The target is a PAS domain S-box-containing protein from Flavobacteriaceae; the sequence used here may be just one domain of it. The site spans strands and loops bearing Arg130, Lys153, Phe156 and Leu162, along with a separate loop around Asp58.

Target sequence: MSEMKLYDKAAERFYRSKPLNCFPLLSHDFTCNYFDAFCEHFSDSSDLWQLSQVNNWDGFTERDKNSIKENLVVIVTDMNLKIVFASSNISDLTGYKKNEVIGRKPSMFQGSETSESVKNRIRTAVGQGRSFEETLINYKKNGSPYTCSIKGKPLFDKKGELVNFIAYERAVA

The binder is a nanobody of 114 residues, numbered sequentially rather than by an antibody scheme.

Starting sequence: QVQLQESGGGLVQAGGSLRLSCAASGSVSDFSGMGWYRQAPGKQREFVAISDGGFLDYAGSVKGRFTISRDNAKNTVYLQMNSLEPEDTAVYYCNVRANLKSYWGQGTQVTVSA

Folding the sequences together gives this model.
């Protein structure tokens, strides 16, 4: 996993508001527990709420930020499908820590058995600003496949412009 | 351009029912989502219910009491609100989505007295 991708411009903009005491360009940065501890000290709900304020989401409430539960993984992308937020429990679902997915596209989870028709339906819904619900084969960091249920919804800002997509994901049998 | 006409708000006693409607018109006829949000005094606007992409979704606080439906031929969305509680008192806003944009109505007051 490339540590340099943690400094992608999109991820850097989000994390600038957090205390960051690690020096990420050195090889010792692989073991920087202080940076990981600060990320773990920020609740997913608080980080998601801050993202909602930065992007001026309309209609996003305390209840919506509290929808982050142990059984659901939350991912938010920009309109280029780059991940700008992931809940901490993404590691339980995928084997990737959230700092390993920020700045990447959700296609990083796909593989040889991921249905092309499902991928096309998701792509179409996103391009049309529509909600979707799909089940597809994804792959964990170790290469193991799992069946993933995804519910995706568009997020509009207070000016009515589509600015993000939010996805709620879980493993299913 | 999209114009929204909301109706059906009013004053009702706790336990009562109201039905809100919102008719959408304008140069756009294919609405991807139609739904309702509400804003109580001193609070942020919150999600209530939406019909989007063939799916219905509800806020947990209204599930089982509120029912959303839409008439695509009339581009109209309805919110049937049953078993109303004083905590449901708010301005209810119609929200519709078309062409990657979101549009809001002017709001209709719902007041639930004890």
């Amino acid at each position: 996993m490339s540590e340099m991708k943690l400094y992608d411009k999109a991820a850097e903009r989000f994390y600038r508001s957090k205390p960051l005491n690690c020096f990420p360009l050195l090889s010792h940065d692989f073991t920087c527990n202080y940076f990981d501890a600060f990320c773990e000290h920020f609740s997913d709900s608080s980080d998601l709420w801050q993202l909602s304020q930065v992007n001026n989401w309309d209609g996003f409430t305390e209840r919506d930020k509290n929808s982050i539960k142990e059984n659901l993984v939350v991912i938010v992308t920009d309109m280029n499908l780059k991940i700008v937020f992931a809940s901490s429990n993404i590691s339980d679902l995928t084997g990737y820590k959230k700092n390993e997915v920020i700045g990447r596209k959700p296609s990083m989870f796909q593989g040889s058995e991921t249905s092309e028709s499902v991928k096309n339906r998701i792509r179409t819904a996103v391009g049309q600003g529509r909600s979707f619900e799909e089940t597809l084969i994804n792959y964990k960091k170790n290469g193991s496949p799992y069946t993933c249920s995804i519910k995706g919804k568009p997020l509009f800002d207070k000016k009515g412009e589509l600015v993000n997509f939010i996805a709620y994901e879980r493993a299913v049998a | 351009q999209v114009q929204l006409q909301e109706s059906g708000g009013g004053l009702v006693q706790a336990g009562g029912s109201l039905r809100l409607s919102c008719a959408a018109s304008g140069s756009v006829s294919d609405f991807s989502g139609m739904g309702w949000y509400r804003q109580a005094p001193g609070k942020q606007r919150e999600f209530v219910a939406i019909s989007d992409g063939g799916f219905l979704d509800y806020a947990g606080s209204v599930k089982g009491r509120f029912t959303i439906s839409r008439d695509n031929a009339k581009n109209t969305v309805y919110l049937q609100m049953n078993s109303l509680e004083p905590e449901d008192t708010a301005v209810y806003y119609c929200n519709v989505r078309a062409n990657l944009k979101s549009y809001w109505g002017q709001g209709t007051q719902v007041t639930v007295s004890a």

All structures and binding effects here, however plausible, are computed and have not been measured. Each trial is built on and compared with the template, meaning the best design so far. Mutations are always in the binder.

Trial 1 puts histidine in place of Lys101 and isoleucine in place of Ser102, both in CDR3. The lysine forms a salt bridge with the target's Glu161, while the serine rests on its Phe156 and shares a backbone hydrogen bond with its Gly160. The calculation strongly disfavors the pair and finds no reliable pose. Histidine, being mostly neutral, may be a poor partner for glutamate, and branched isoleucine may crowd the backbone pairing.

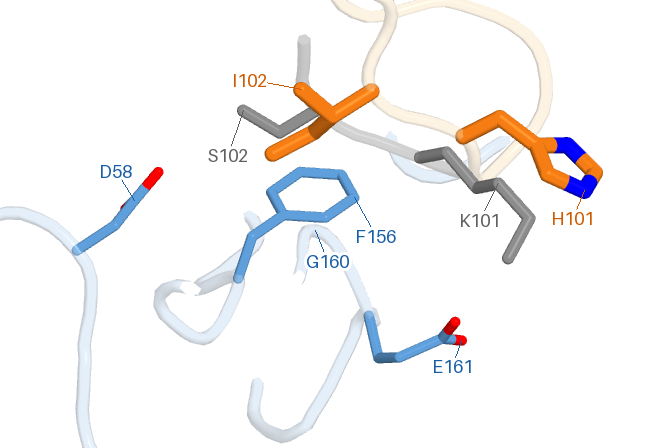
Histidine in place of Lys101 and isoleucine in place of Ser102 near the target's Phe156, Gly160 and Glu161, with old side chains gray, new ones orange and target residues blue. Throughout, dashed lines are the polar contacts of just the one model drawn; the text follows the consensus of the predictions, so the two can differ.

Trial 2 has leucine in place of Asp57 in CDR2 and aspartate in place of Leu100 in CDR3. Asp57 pairs with the target's Lys153, and Leu100 lies against its Gln128 and Leu162. The predicted effect is strongly negative, leaving the binder's position uncertain. Removing a charge pair and putting a charge beside a nonpolar surface could each be responsible.

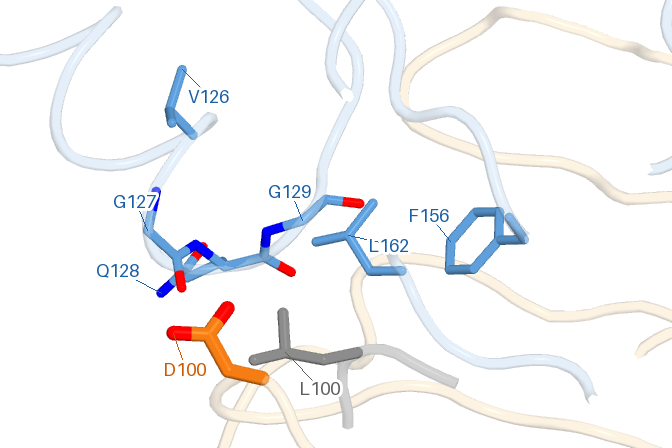
Aspartate in place of Leu100, near the target's Gln128 and Leu162.

Trial 3 introduces tyrosine in place of Gly53, a CDR2 residue that only grazes the target's Ser131, and glutamate in place of Leu100, the neighbor of its Gln128 and Leu162. This variant is far inferior by the score and has no dependable pose. An acid may again be unsuitable at 100, or the tyrosine may lack room.

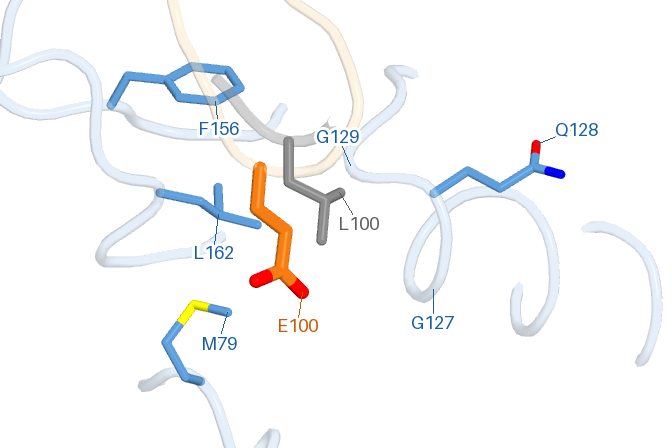
Glutamate in place of Leu100, near the target's Gln128, Phe156 and Leu162.

Trial 4 tests glutamate in place of Asp30, the CDR1 partner of the target's Arg130, with aspartate in place of Ser102, beside its Phe156 and Gly160. Binding is predicted to diminish sharply, and no convincing complex emerges. The first mutation preserves charge, so suspicion leans toward the second, which brings an acid up to an aromatic ring.

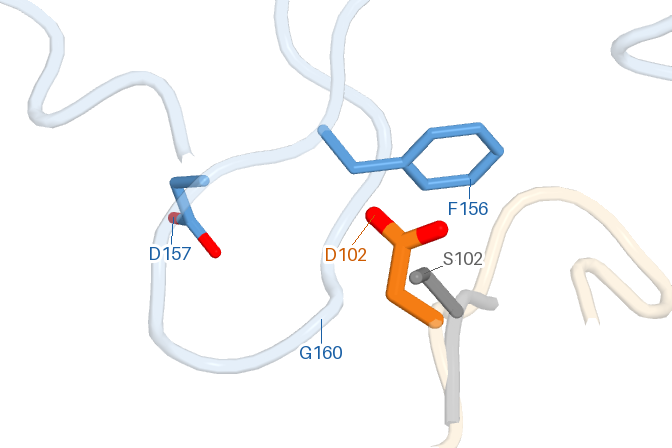
Aspartate in place of Ser102, overlaid on the template's pose by the target's Phe156, Asp157 and Gly160.

Trial 5 combines leucine in place of Ala59, a CDR2 residue with no consistent target contact, and asparagine in place of Leu100, which touches the target's Gln128 and Leu162. The calculation favors this variant, and it becomes the template. Leu59 reaches the target's Arg63, perhaps using the nonpolar stem of the arginine. Asn100 stays against the target's Leu162 and forms a backbone hydrogen bond with it. The binder's Asp52 also gains a salt bridge to Arg130, and its Phe55 meets Lys151. The benefit cannot be assigned to either mutation alone.

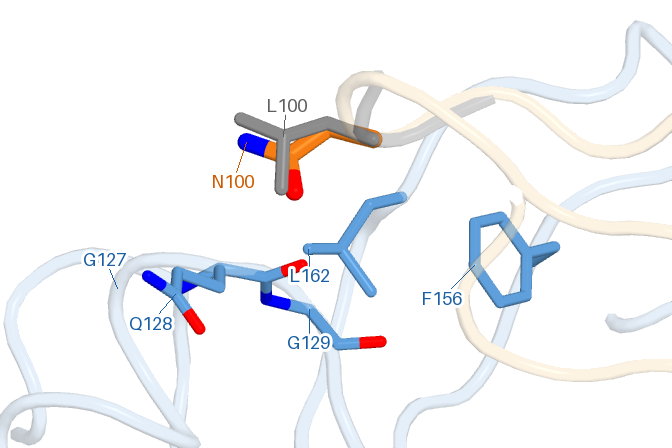
Asparagine in place of Leu100, near the target's Gln128, Gly129 and Leu162.

Trial 6 uses serine in place of Asp30 and valine in place of Asp57. The former aspartate pairs with the target's Arg130, the latter now with both its Lys151 and Lys153. The result is strongly disfavored by the calculation, with no trustworthy pose. Withdrawing two acids from a positively charged surface is a likely cause.

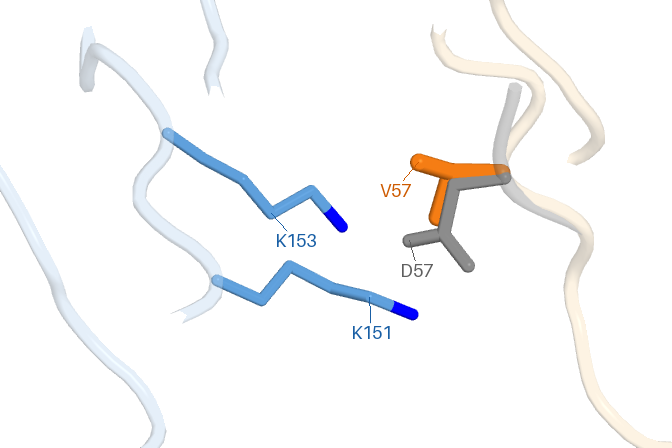
Valine in place of Asp57, overlaid on the template's pose by the target's Lys151 and Lys153.

Trial 7 sets leucine in place of Asp30, the partner of the target's Arg130, and lysine in place of Arg97, a CDR3 residue lying on its Phe156. The predicted effect is negative. Lys97 still touches Phe156 and Leu30 finds the target's Gln128, but neither Asp52 nor position 30 now forms a salt bridge with Arg130, and the binder's Leu59 leaves Arg63. The new packing apparently fails to repay these losses.

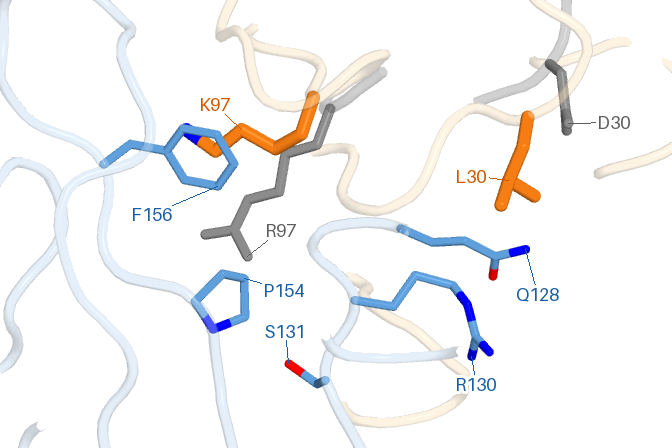
Lysine in place of Arg97 and leucine in place of Asp30, with the target's Gln128, Arg130 and Phe156.

Trial 8 makes one mutation, histidine in place of Ser32, a CDR1 residue touching the target's Arg130. It is predicted to boost binding and is carried forward. His32 keeps that contact, and the binder's Asp57 packs against Lys151, although the salt bridge from its Asp52 to Arg130 drops out. The gain belongs to the histidine, plausibly because a flat ring offers arginine more surface than serine does.

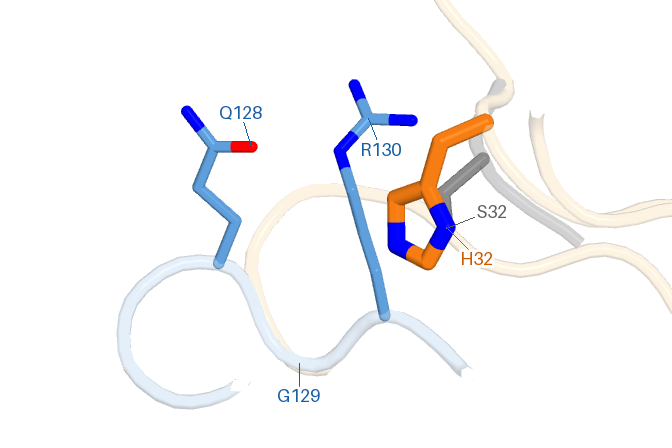
Histidine in place of Ser32, beside the target's Gln128, Gly129 and Arg130.

Trial 9 has tyrosine in place of Phe31, which makes no lasting contact from CDR1, and leucine in place of Asn100. The asparagine touches the target's Leu162 and hydrogen bonds to the backbone there and at Gly129. By the score, the variant is far inferior. Tyr31 gains no steady partner, and Leu100 touches only the target's Gln128. The binder's Asp57 trades its salt bridge with Lys153 for one with Arg63. These changes suggest a disturbed fit, without showing which mutation causes it.

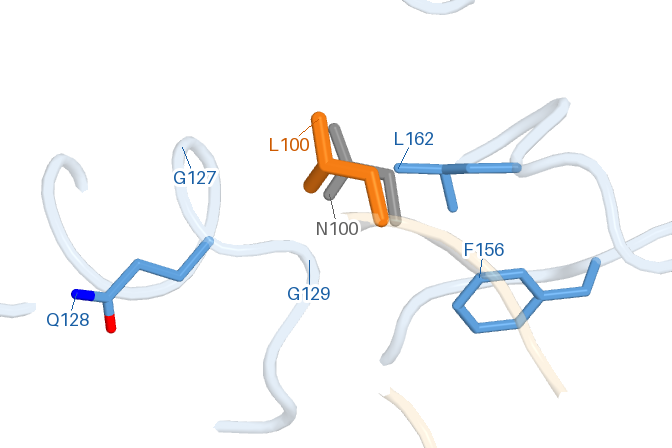
Leucine in place of Asn100, near the target's Gln128, Gly129 and Leu162.

Trial 10 alters CDR2, with glutamate in place of Asp52 and valine in place of Gly54. Asp52 touches the target's Arg130 and hydrogen bonds to both the side chain and backbone of its Ser131; Gly54 has no regular partner. The calculation disfavors the change. The pose shifts, with Glu52 keeping one hydrogen bond to Ser131 and reaching the target's Pro154. Val54 meets the target's Glu133, while the binder's Phe55 loses both that residue and Phe132. The added bulk probably pushes the loop out of position.

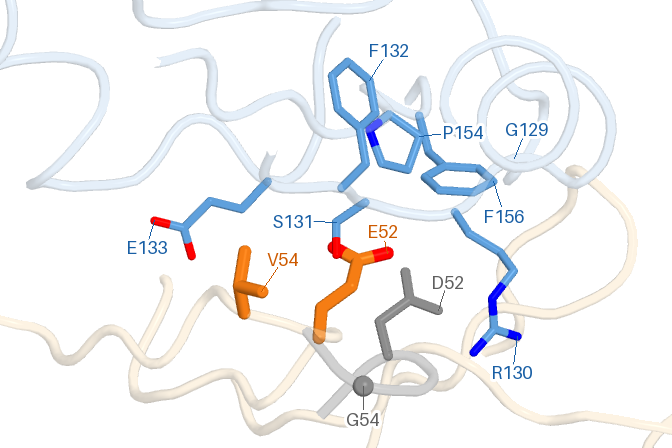
Glutamate in place of Asp52 and valine in place of Gly54, with the target's Ser131, Glu133 and Pro154.

Trial 11 pairs leucine in place of Asn100 with alanine in place of Ser102. Asn100 engages the target's Gly129 and Leu162, and Ser102 its Phe156 and Gly160. The variant is superior by the score and becomes the template. Leu100 packs against Gln128 and Leu162 while retaining the backbone bond to Leu162; Ala102 preserves the Phe156 contact and the backbone bond to Gly160. In the framework, Phe47 gains a backbone bond to the target's Gly59, while Trp104 loses a hydrogen bond to its Asp58. A small nonpolar side chain may suit Phe156 well. The contrast with trial 9 suggests that the value of Leu100 depends on what accompanies it.

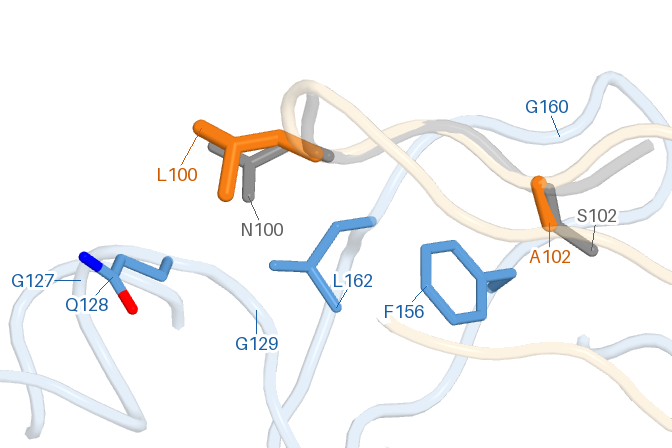
Leucine in place of Asn100 and alanine in place of Ser102, with the target's Gln128, Phe156, Gly160 and Leu162.

Trial 12 puts arginine in place of Asp52 and histidine in place of Lys101. In this template Asp52 again forms a salt bridge with the target's Arg130, besides bonding to its Ser131, and Lys101 pairs with its Glu161. A large drop in binding is predicted, with no well-defined pose. Both salt bridges are put at risk, and the new arginine would face a like charge.

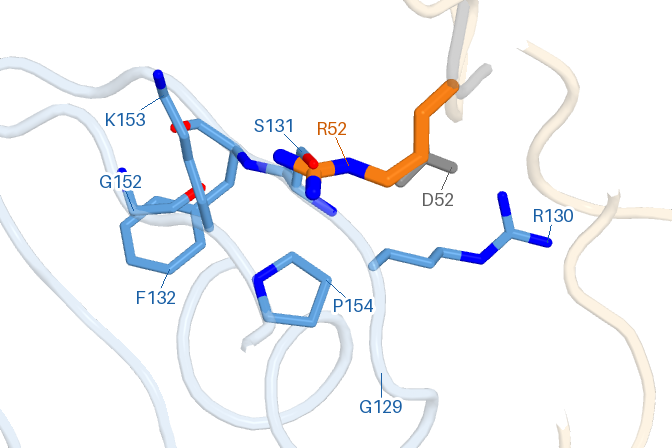
Arginine in place of Asp52, overlaid on the template's pose by the target's Arg130 and Ser131.

Trial 13 tests only asparagine in place of Asp57, which bridges the target's Lys151 and Lys153. The predicted effect is large and negative. Asn57 holds no steady contact, and the binder's Glu46, Phe47 and Phe55 lose their links to Thr61, Gly59 and Lys151, respectively. Since asparagine is nearly the same shape as aspartate, the missing charge is the likely reason, consistent with the leucine and valine tried here.

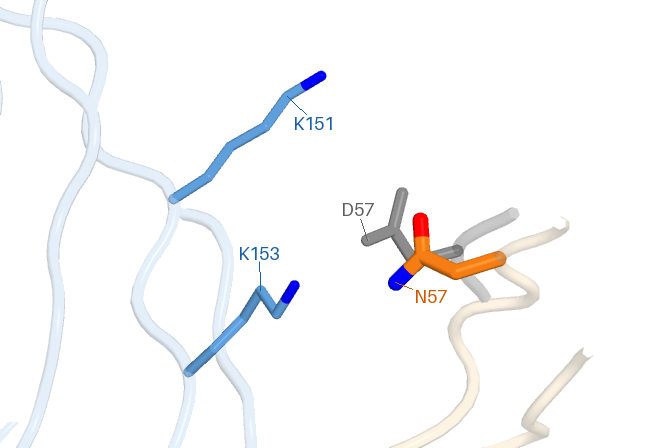
Asparagine in place of Asp57, with the target's Lys151 and Lys153.

Trial 14 introduces aspartate in place of His32 and asparagine in place of Asp52. Both original residues touch the target's Arg130; His32 also bonds to the backbone of its Gln128, and Asp52 to its Ser131. The calculation heavily disfavors this variant and cannot place it reliably. An acid at 32 apparently cannot make up for losing both the ring and the charge at 52.

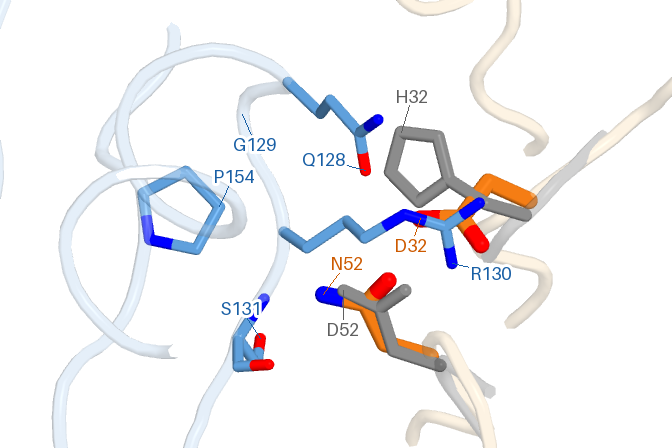
Asparagine in place of Asp52 and aspartate in place of His32, overlaid on the template's pose by the target's Gln128, Arg130 and Ser131.

Trial 15 has serine in place of Leu100, which lies on the target's Gln128 and Leu162, and aspartate in place of Ala102, which lies on its Phe156. The score marks it as far inferior, and the pose is unresolved. Serine offers little packing surface, and aspartate may suit the aromatic neighbor poorly, as suspected in trial 4.

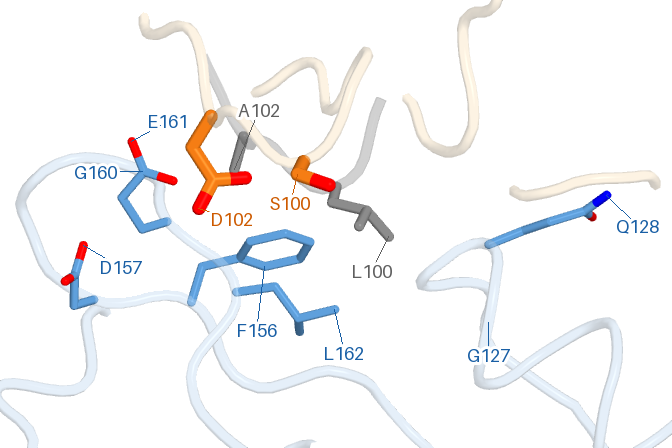
Serine in place of Leu100 and aspartate in place of Ala102, overlaid on the template's pose by the target's Gln128, Phe156 and Leu162.

Trial 16 uses glycine in place of Arg97, another contact of the target's Phe156, and isoleucine in place of Leu100, beside its Gln128 and Leu162. The pair is predicted to diminish binding greatly, and yields no credible pose. Glycine removes the side chain covering Phe156 and may loosen CDR3, while isoleucine's branch near the backbone may fit badly.

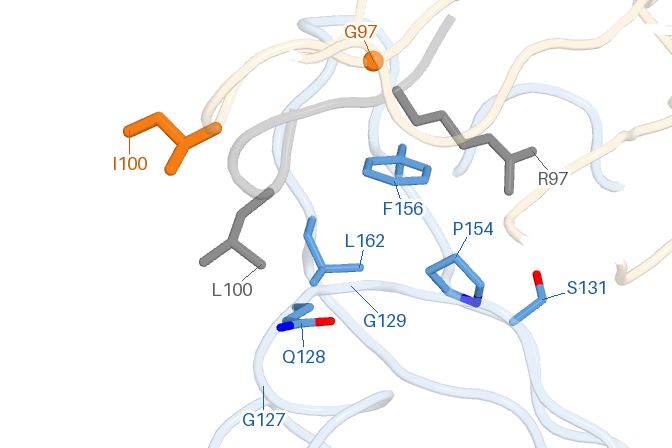
Isoleucine in place of Leu100 and glycine in place of Arg97, overlaid on the template's pose by the target's Gln128, Phe156 and Leu162.

Trial 17 sets phenylalanine in place of Leu100 and glycine in place of Ala102, positions whose backbones bond to the target's Leu162 and Gly160. The predicted effect is strongly negative, with no secure placement of the binder. The ring may be too large, or glycine too flexible to hold the backbone pairing.

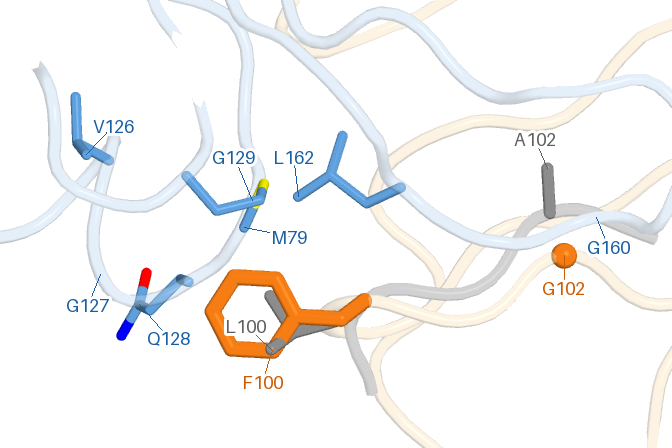
Phenylalanine in place of Leu100 and glycine in place of Ala102, with the target's Gln128, Gly160 and Leu162.

Trial 18 puts tyrosine in place of Leu100 and tryptophan in place of Ala102, which face the target's Leu162 and Phe156, respectively. The variant is strongly disfavored by the calculation, and its pose remains in doubt. Two bulky rings may keep CDR3 from approaching the target's backbone.

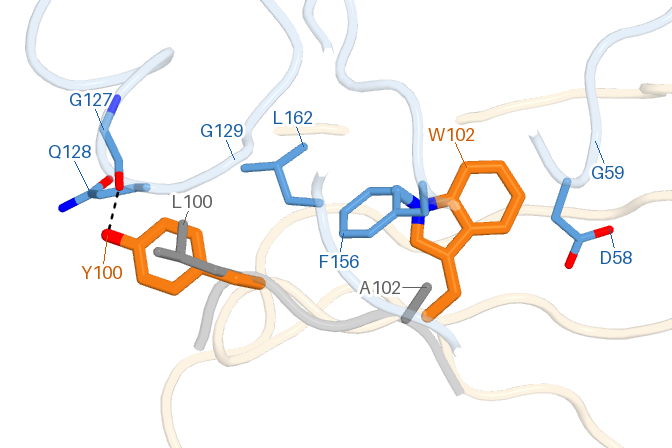
Tyrosine in place of Leu100 and tryptophan in place of Ala102, with the target's Gln128, Phe156 and Leu162.

The best design overall comes from trial 11. It carries histidine in place of Ser32, leucine in place of Ala59 and alanine in place of Ser102, with Leu100 restored. It is far superior to the starting design by the score, and its interface is predicted with confidence.

Final sequence: QVQLQESGGGLVQAGGSLRLSCAASGSVSDFHGMGWYRQAPGKQREFVAISDGGFLDYLGSVKGRFTISRDNAKNTVYLQMNSLEPEDTAVYYCNVRANLKAYWGQGTQVTVSA

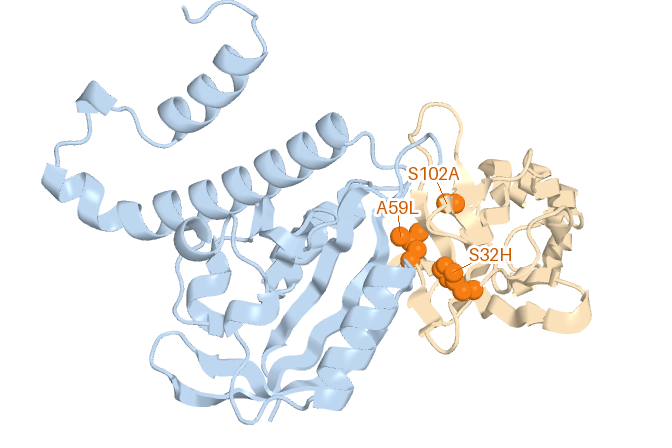
The whole final complex, with the target pale blue, the binder pale orange and side chains that differ from the start as orange spheres.

The predictions favor a binder that meets this target's basic surface with short acids in CDR2: Asp57 for the target's Lys151 and Lys153, and Asp52 for its Arg130 and Ser131. The binder's Phe55 packs across the neighboring strands, and its His32 lies against Arg130. Its Leu59 meets Arg63, while framework residues engage the target from Asp58 to Arg63.

In CDR3, they favor backbone bonds to the target's Gly160 and Leu162, supported by leucine or asparagine at 100 and a small residue, alanine or serine, at 102. Lys101 pairs with the target's Glu161, and Arg97 covers its Phe156. The clearest thing to avoid is neutralizing Asp57. Replacing Asp52 or Lys101, or putting acids or bulky rings at 100 or 102, is also disfavored, although that evidence comes only from paired mutations.